Target, the FAD-binding FR-type domain of Beauveria bassiana nitrate reductase [NADPH]: KYWSKAILETKTDVSSDSKIFSFRLDHAAQSIGLPTGQHLLVRLRDPATREAVIRAYTPLSETHAKGQLDILIKIYRDVPGQPGGKMTQALDSIPLGHFVDIKGPVGKFEYL

Starting design, a 63-residue minibinder: HLTPVEKMYKQFLENMIAFFQGEVRLTKEVLKNPKGAKKALEANLKYLQESLQYNQDKHAKFN

The predicted pose of the binder on its target:
Amino acid sequence: KYWSKAILETKTDVSSDSKIFSFRLDHAAQSIGLPTGQHLLVRLRDPATREAVIRAYTPLSETHAKGQLDILIKIYRDVPGQPGGKMTQALDSIPLGHFVDIKGPVGKFEYL
Amino acid sequence: HLTPVEKMYKQFLENMIAFFQGEVRLTKEVLKNPKGAKKALEANLKYLQESLQYNQDKHAKFN
């Protein structure tokens, strides 16, 4: 329902094409506990294109340190004839210390 | 014979199933050769599989 800012603190390689992105939450958001079946949204503006990009992710459940959020992300690079992922390349391009927006938990069916 | 709300809910469940299937696949792929976050990745895989099953169980009502 509300977007909160999160600061990108580290990018840790965990495979040839995937990283764990570690964020510090801006306020005393303690741990982000997700109900079964829910996820988070991440929003940023692509630094190259200035377009807003939003995508769903799940945090690693064992990173419940207060105010910390870790997300496993596969980076989809451009290859000849096939554009890569806008969000994942944008995330990989932003410098440490920069903000993204986080919203969640989401993914509950609500019909009004 | 589905109501409009039931059609919307079914599609929502299908979208959630697809999302969690992708997250499970990615996490399993990384776990084939992890670089030091193995315990956290394994715990996350359990959560993802539970979340996938949760949505599949609800979707099964439409079969």
């Amino acid at each position: 329902k509300y977007w909160s800012k999160a600061i990108l603190e580290t990018k840790t390689d965990v495979s040839s094409d995937s990283k764990i992105f570690s964020f510090r939450l801006d306020h005393a958001a303690q741990s982000i506990g997700l109900p079964t079946g829910q996820h988070l949204l991440v929003r940023l503006r692509d630094p190259a294109t200035r377009e807003a990009v939003i995508r769903a992710y799940t945090p690693l459940s064992e990173t419940h340190a207060k105010g910390q959020l870790d997300i496993l992300i596969k980076i989809y690079r451009d290859v000849p004839g096939q554009p890569g992922g806008k969000m994942t390349q944008a995330l990989d391009s932003i410098p440490l210390g920069h903000f993204v927006d986080i919203k969640g938990p989401v993914g509950k069916f609500e019909y009004l | 014979h589905l109501t409009p709300v039931e059609k919307m809910y079914k599609q929502f469940l299908e979208n959630m199933i697809a999302f969690f299937q992708g997250e499970v696949r990615l996490t399993k792929e990384v776990l084939k050769n992890p670089k030091g976050a193995k315990k956290a990745l394994e715990a996350n895989l359990k959560y993802l599989q539970e979340s996938l099953q949760y949505n599949q169980d609800k979707h099964a009502k439409f079969n």

The binder lays two helices and their connecting loop across the target's strands and loops. The site runs from target V14 and L72, past T58 and L60, to the loop spanning G107 to Y111. All structures and effects here come from comparing computed predictions, not from measurements. Each design is made from the best one so far, called the parent.

## Design 1: V5K

Problem: Binder V5, in the first helix, rests on target Y111. After V5K, is the binder predicted to bind more or less avidly?

Solution: Apparently neither, so the parent stays. K5 only grazes target F109, Y111 and L112, suggesting that the valine's contact matters little.

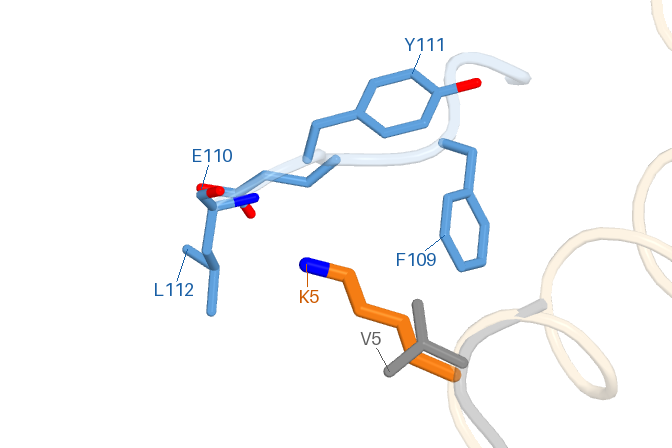
V5K beside target F109, E110, Y111 and L112, with the old side chain gray, the new one orange and target residues blue. In every panel, a dashed line is a polar contact in that particular model; some don't hold up in repeat predictions, and the text doesn't count them.

## Design 2: F12E

Problem: Binder F12, in the first helix, lies against target G107, K108 and F109. Is predicted binding worse or better with F12E?

Solution: Worse, and F12 stays. E12 touches only target F109, which binder M8 no longer reaches. A charged carboxylate probably cannot replace a broad nonpolar ring against this loop.

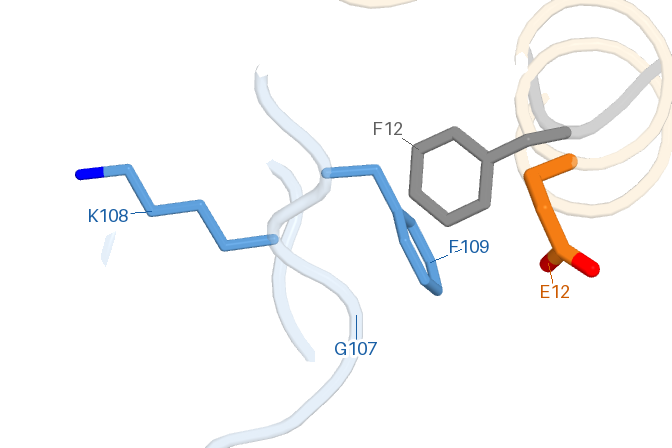
F12E beside target G107, K108 and F109.

## Design 3: K38R

Problem: Binder K38, in the second helix, makes no lasting target contact. If you tried K38R, what outcome would you anticipate?

Solution: Essentially no change in predicted binding, so K38 remains. Arginine keeps the positive charge and likewise finds no steady partner.

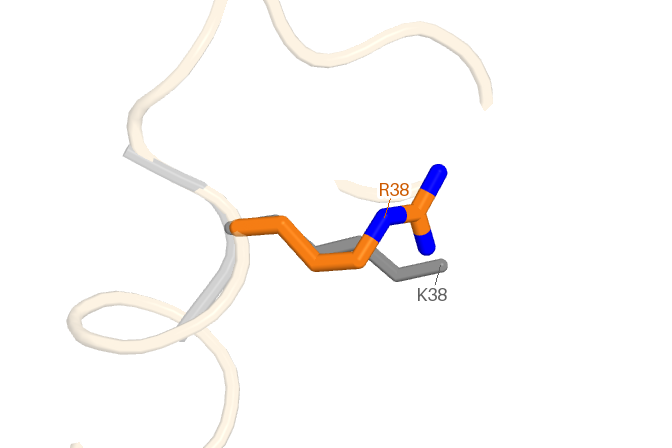
K38R, with no target residue near enough to draw.

## Design 4: N44Q

Problem: Binder N44, in the second helix, touches target L60. Evaluate N44Q: better binder, worse binder, or equivalent?

Solution: Equivalent in the prediction, and not kept. The longer amide still meets L60 and hydrogen-bonds to the backbone of target T58, P59 and S61. Binder F19 loses target T58 and binder Y47 loses target L34, which may cancel the gain.

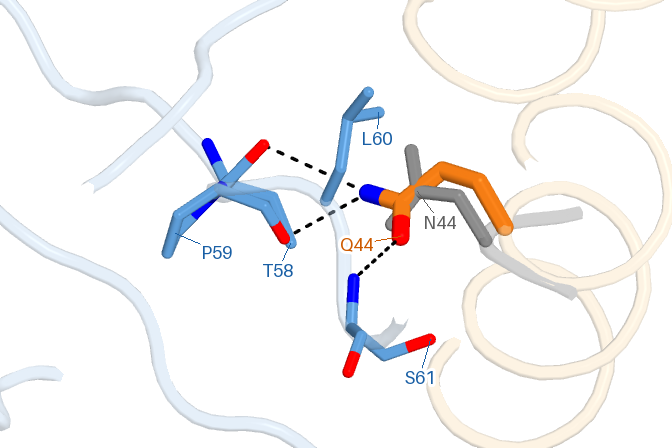
N44Q beside target T58, P59, L60 and S61.

## Design 5: T27I

Problem: Binder T27, in the first helix, brushes target L72. After T27I, is modelled binding more or less avid?

Solution: It looks unchanged, and the parent stands. Nonpolar I27 sits more fully against target L72, but may add little because binder L26, V30 and L41 already touch that leucine.

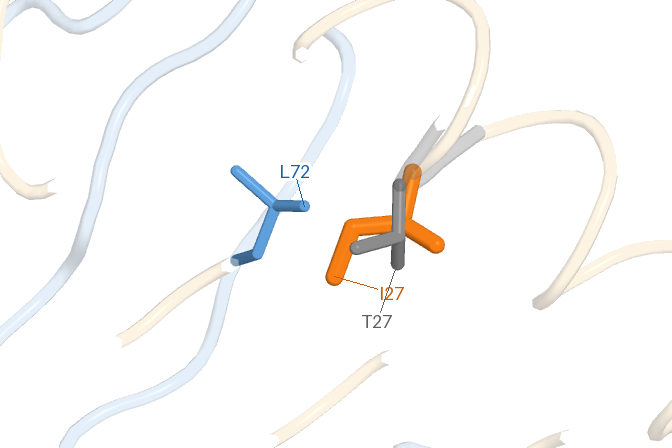
T27I beside target L72.

## Design 6: F20V

Problem: Binder F20, in the first helix, leans on target G37. Is computed binding worse or better with F20V?

Solution: Neither, so F20 stays. The smaller valine has no stable target contact, and other contacts are both gained and lost. The ring seems dispensable.

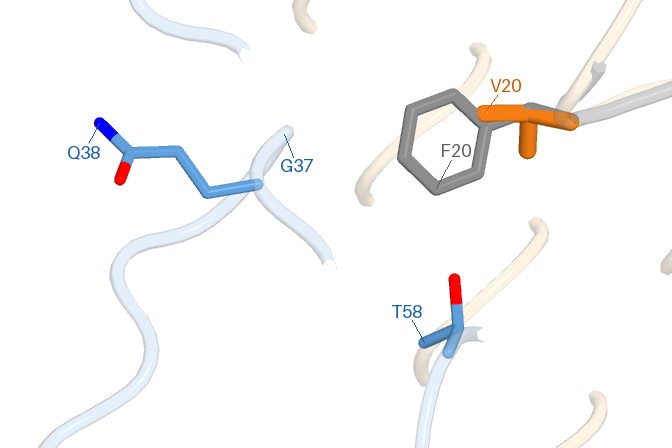
F20V beside target G37, Q38 and T58.

## Design 7: K39M

Problem: Binder K39, in the second helix, touches target E62. What would you anticipate from K39M?

Solution: Essentially no predicted change, and the parent stays. Methionine gives up both the charge and the contact, so the lysine's nearness to the acidic side chain probably contributes little.

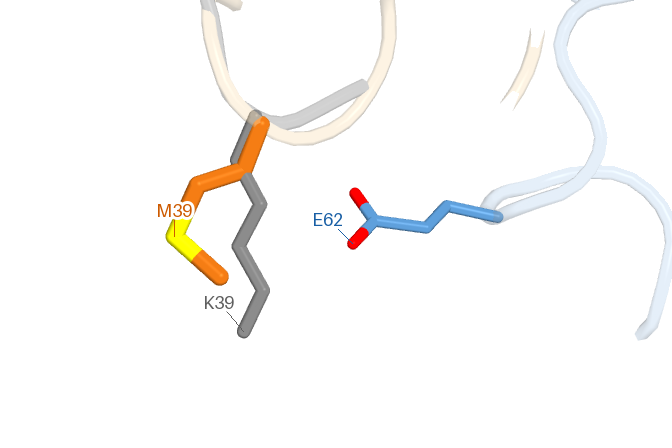
K39M beside target E62.

## Design 8: Y9E

Problem: Binder Y9, in the first helix, rests against target F109. Evaluate Y9E: better binder, worse binder, or equivalent?

Solution: A better binder, as modelled, and the new parent. E9 keeps target F109 and adds packing and a hydrogen bond with target Y111. Binder V5 also gains target F109, while binder M16 gains target H39 and G107. A carboxylate suits a tyrosine hydroxyl, but the benefit may come from this wider settling of the helix.

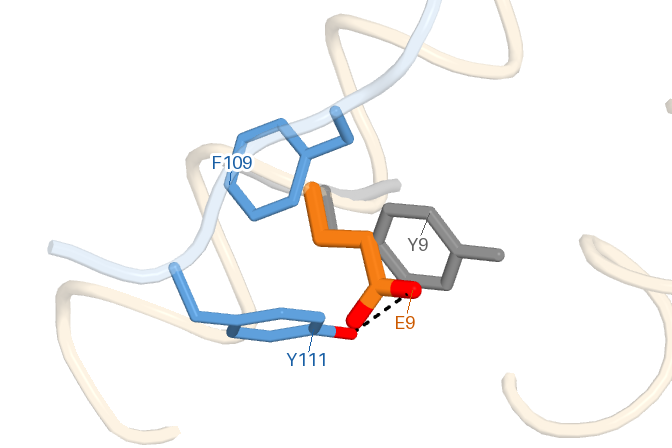
Y9E beside target F109 and Y111.

## Design 9: L26F

Problem: Binder L26, in the first helix, contacts target K74 in this parent. After L26F, is the binder expected to bind more or less avidly?

Solution: Apparently neither, so L26 remains. The ring spreads over target S18, L72, I73 and K74, but leucine may already supply the useful nonpolar contact.

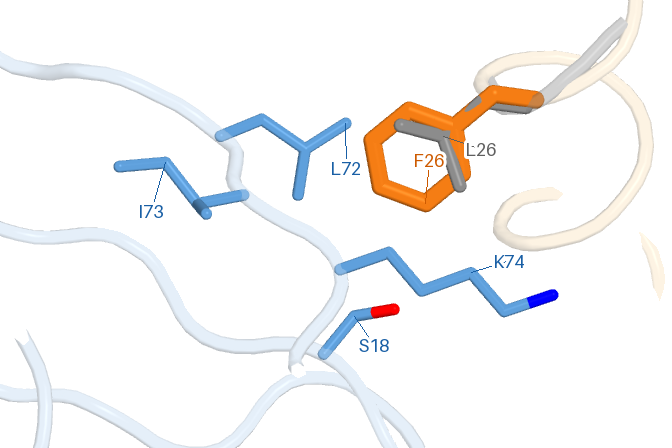
L26F beside target S18, L72, I73 and K74.

## Design 10: N44H

Problem: Binder N44 still lies against target L60. Is predicted binding worse or better with N44H?

Solution: Better, so N44H joins Y9E in the parent. H44 meets both target T58 and L60, although binder F19 and E23 lose their links to target T58, and binder S51 loses packing with target G37. A compact polar ring plausibly fits here more snugly than either amide.

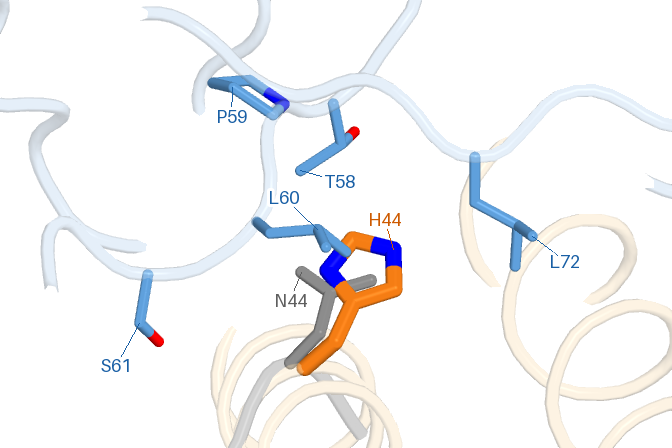
N44H beside target T58, P59, L60, S61 and L72.

## Design 11: A37F

Problem: Binder A37, in the connecting loop, only just reaches target V14 and I20. If you tried A37F, what would you anticipate?

Solution: A predicted improvement, and A37F is carried forward. F37 lies on target T12, V14 and I20, probably covering a largely nonpolar strand surface that alanine leaves open. Binder F19 and E23 also regain target T58, while binder T27 and K35 shed contacts.

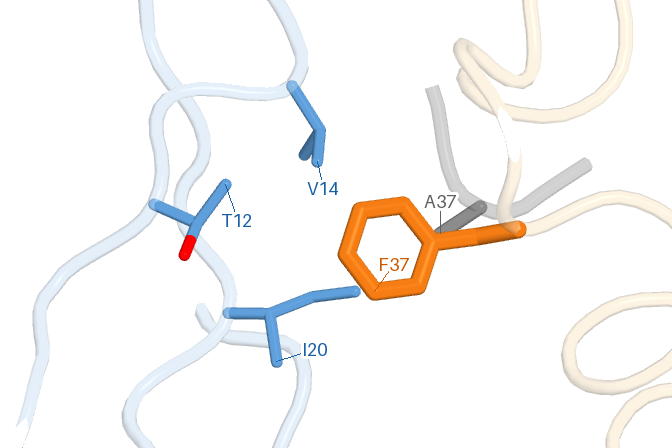
A37F beside target T12, V14 and I20.

## Design 12: H44Y

Problem: Binder H44 sits against target T58 and L60. Evaluate H44Y: better binder, worse binder, or equivalent?

Solution: A far worse binder by prediction, so H44 stays. Y44 touches target T58, P59 and L60 and hydrogen-bonds to T58, but binder E23 and L48 lose their hold on that threonine. The larger ring probably crowds the center of the interface.

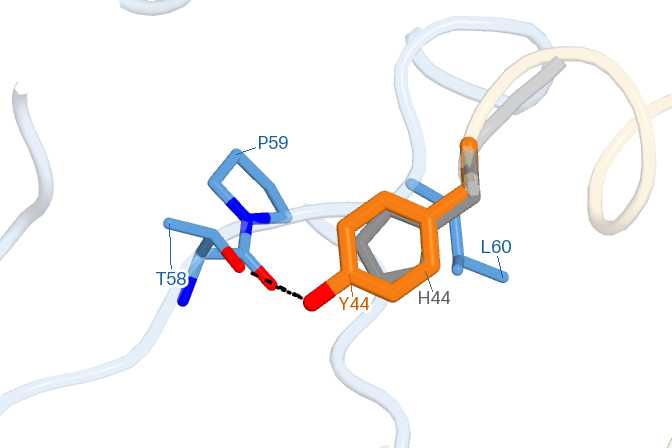
H44Y beside target T58, P59 and L60.

## Design 13: L26F

Problem: With H44 and F37 in place, binder L26 touches target L72 and K74. After L26F, is computed binding more or less avid?

Solution: It looks unchanged, and the parent stands. F26 again reaches target S18, L72, I73 and K74, while binder V30 loses target V14. Extra bulk seems tolerated but unrewarded in both parents.

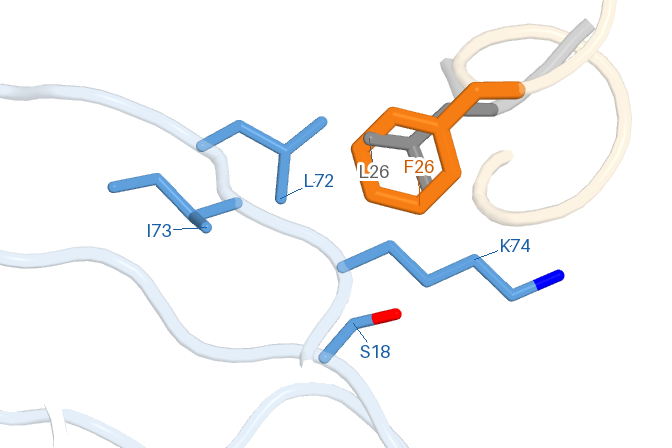
L26F beside target S18, L72, I73 and K74.

## Design 14: V5K

Problem: Binder V5 now rests on target F109. Is modelled binding worse or better with V5K?

Solution: Neither, so V5 stays. K5 contacts target F109 and Y111, and binder M8 also gains that tyrosine. Binder E9 loses its packing and hydrogen bond with target Y111, suggesting that this bond alone does not explain the benefit of Y9E.

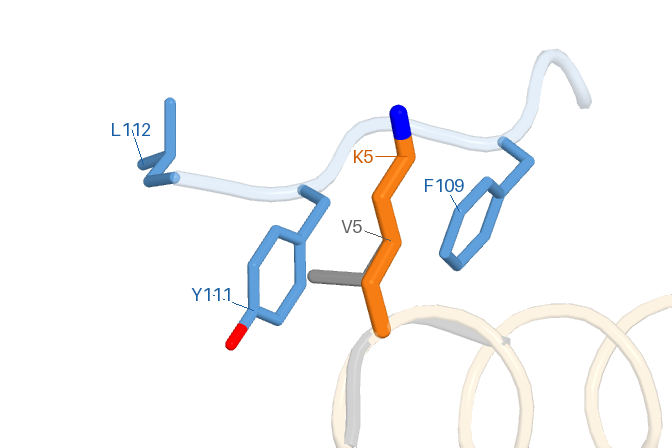
V5K beside target F109, Y111 and L112.

## Design 15: F19T

Problem: Binder F19, in the first helix, lies across target H39, A56, Y57 and T58. What would you anticipate from F19T?

Solution: Essentially no change in predicted binding, and F19 is retained. T19 keeps only target H39. New contacts from binder V5, F20 and E23 may compensate, but the contacts do not clearly explain this tolerance.

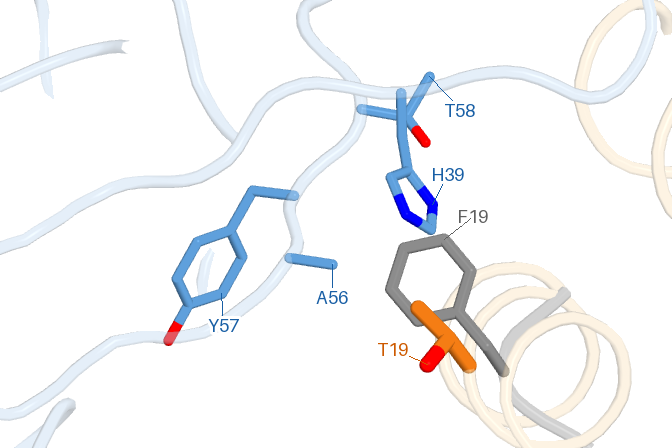
F19T beside target H39, A56, Y57 and T58.

## Design 16: F12R

Problem: Binder F12 still covers target G107, K108 and F109. Evaluate F12R: better binder, worse binder, or equivalent?

Solution: A far worse predicted binder, and it is dropped. R12 trades the ring's packing for a hydrogen bond to the backbone of target G107. Binder M8 and E9 lose target F109, and E9 loses its bond to target Y111. Since both charges fare poorly, this position probably needs nonpolar bulk.

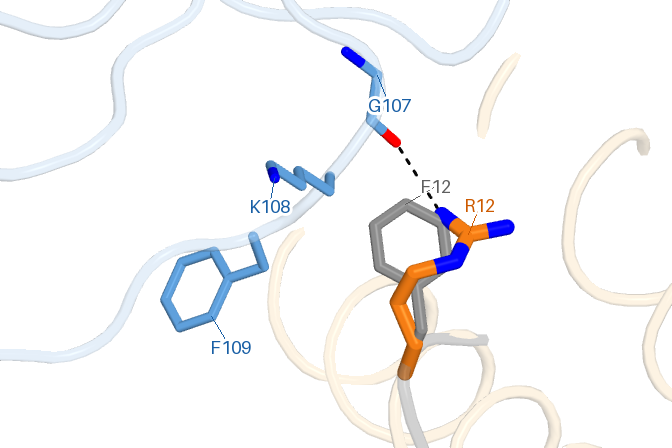
F12R beside target G107, K108 and F109.

## What the target wants

The best design, Y9E+N44H+A37F, has a confidently modelled interface and is predicted to bind far better than the start.

Its sequence: HLTPVEKMEKQFLENMIAFFQGEVRLTKEVLKNPKGFKKALEAHLKYLQESLQYNQDKHAKFN

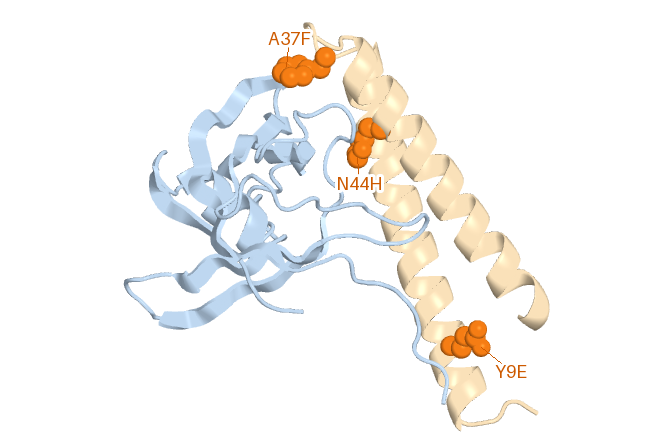
The final complex, with the target pale blue, the binder pale orange and the side chains of Y9E+N44H+A37F as orange spheres.

The predictions favor nonpolar rings at both ends of the site: binder F12 on the target loop from G107 to F109, and binder F37 on target T12, V14 and I20. Between them, they favor histidine at binder position 44, against target T58 and L60. Near target F109 and Y111, they prefer glutamate to tyrosine at binder position 9. Binder E23, Y47 and S51 supply hydrogen bonds, though no substitution tests their importance.

The predictions argue against a charge at binder position 12 and tyrosine's bulk at 44. They are indifferent to the individual substitutions tried at binder positions 5, 19, 20, 26, 27, 38 and 39. Extra contacts alone do not ensure better predicted binding, so weigh each against what its neighbors lose.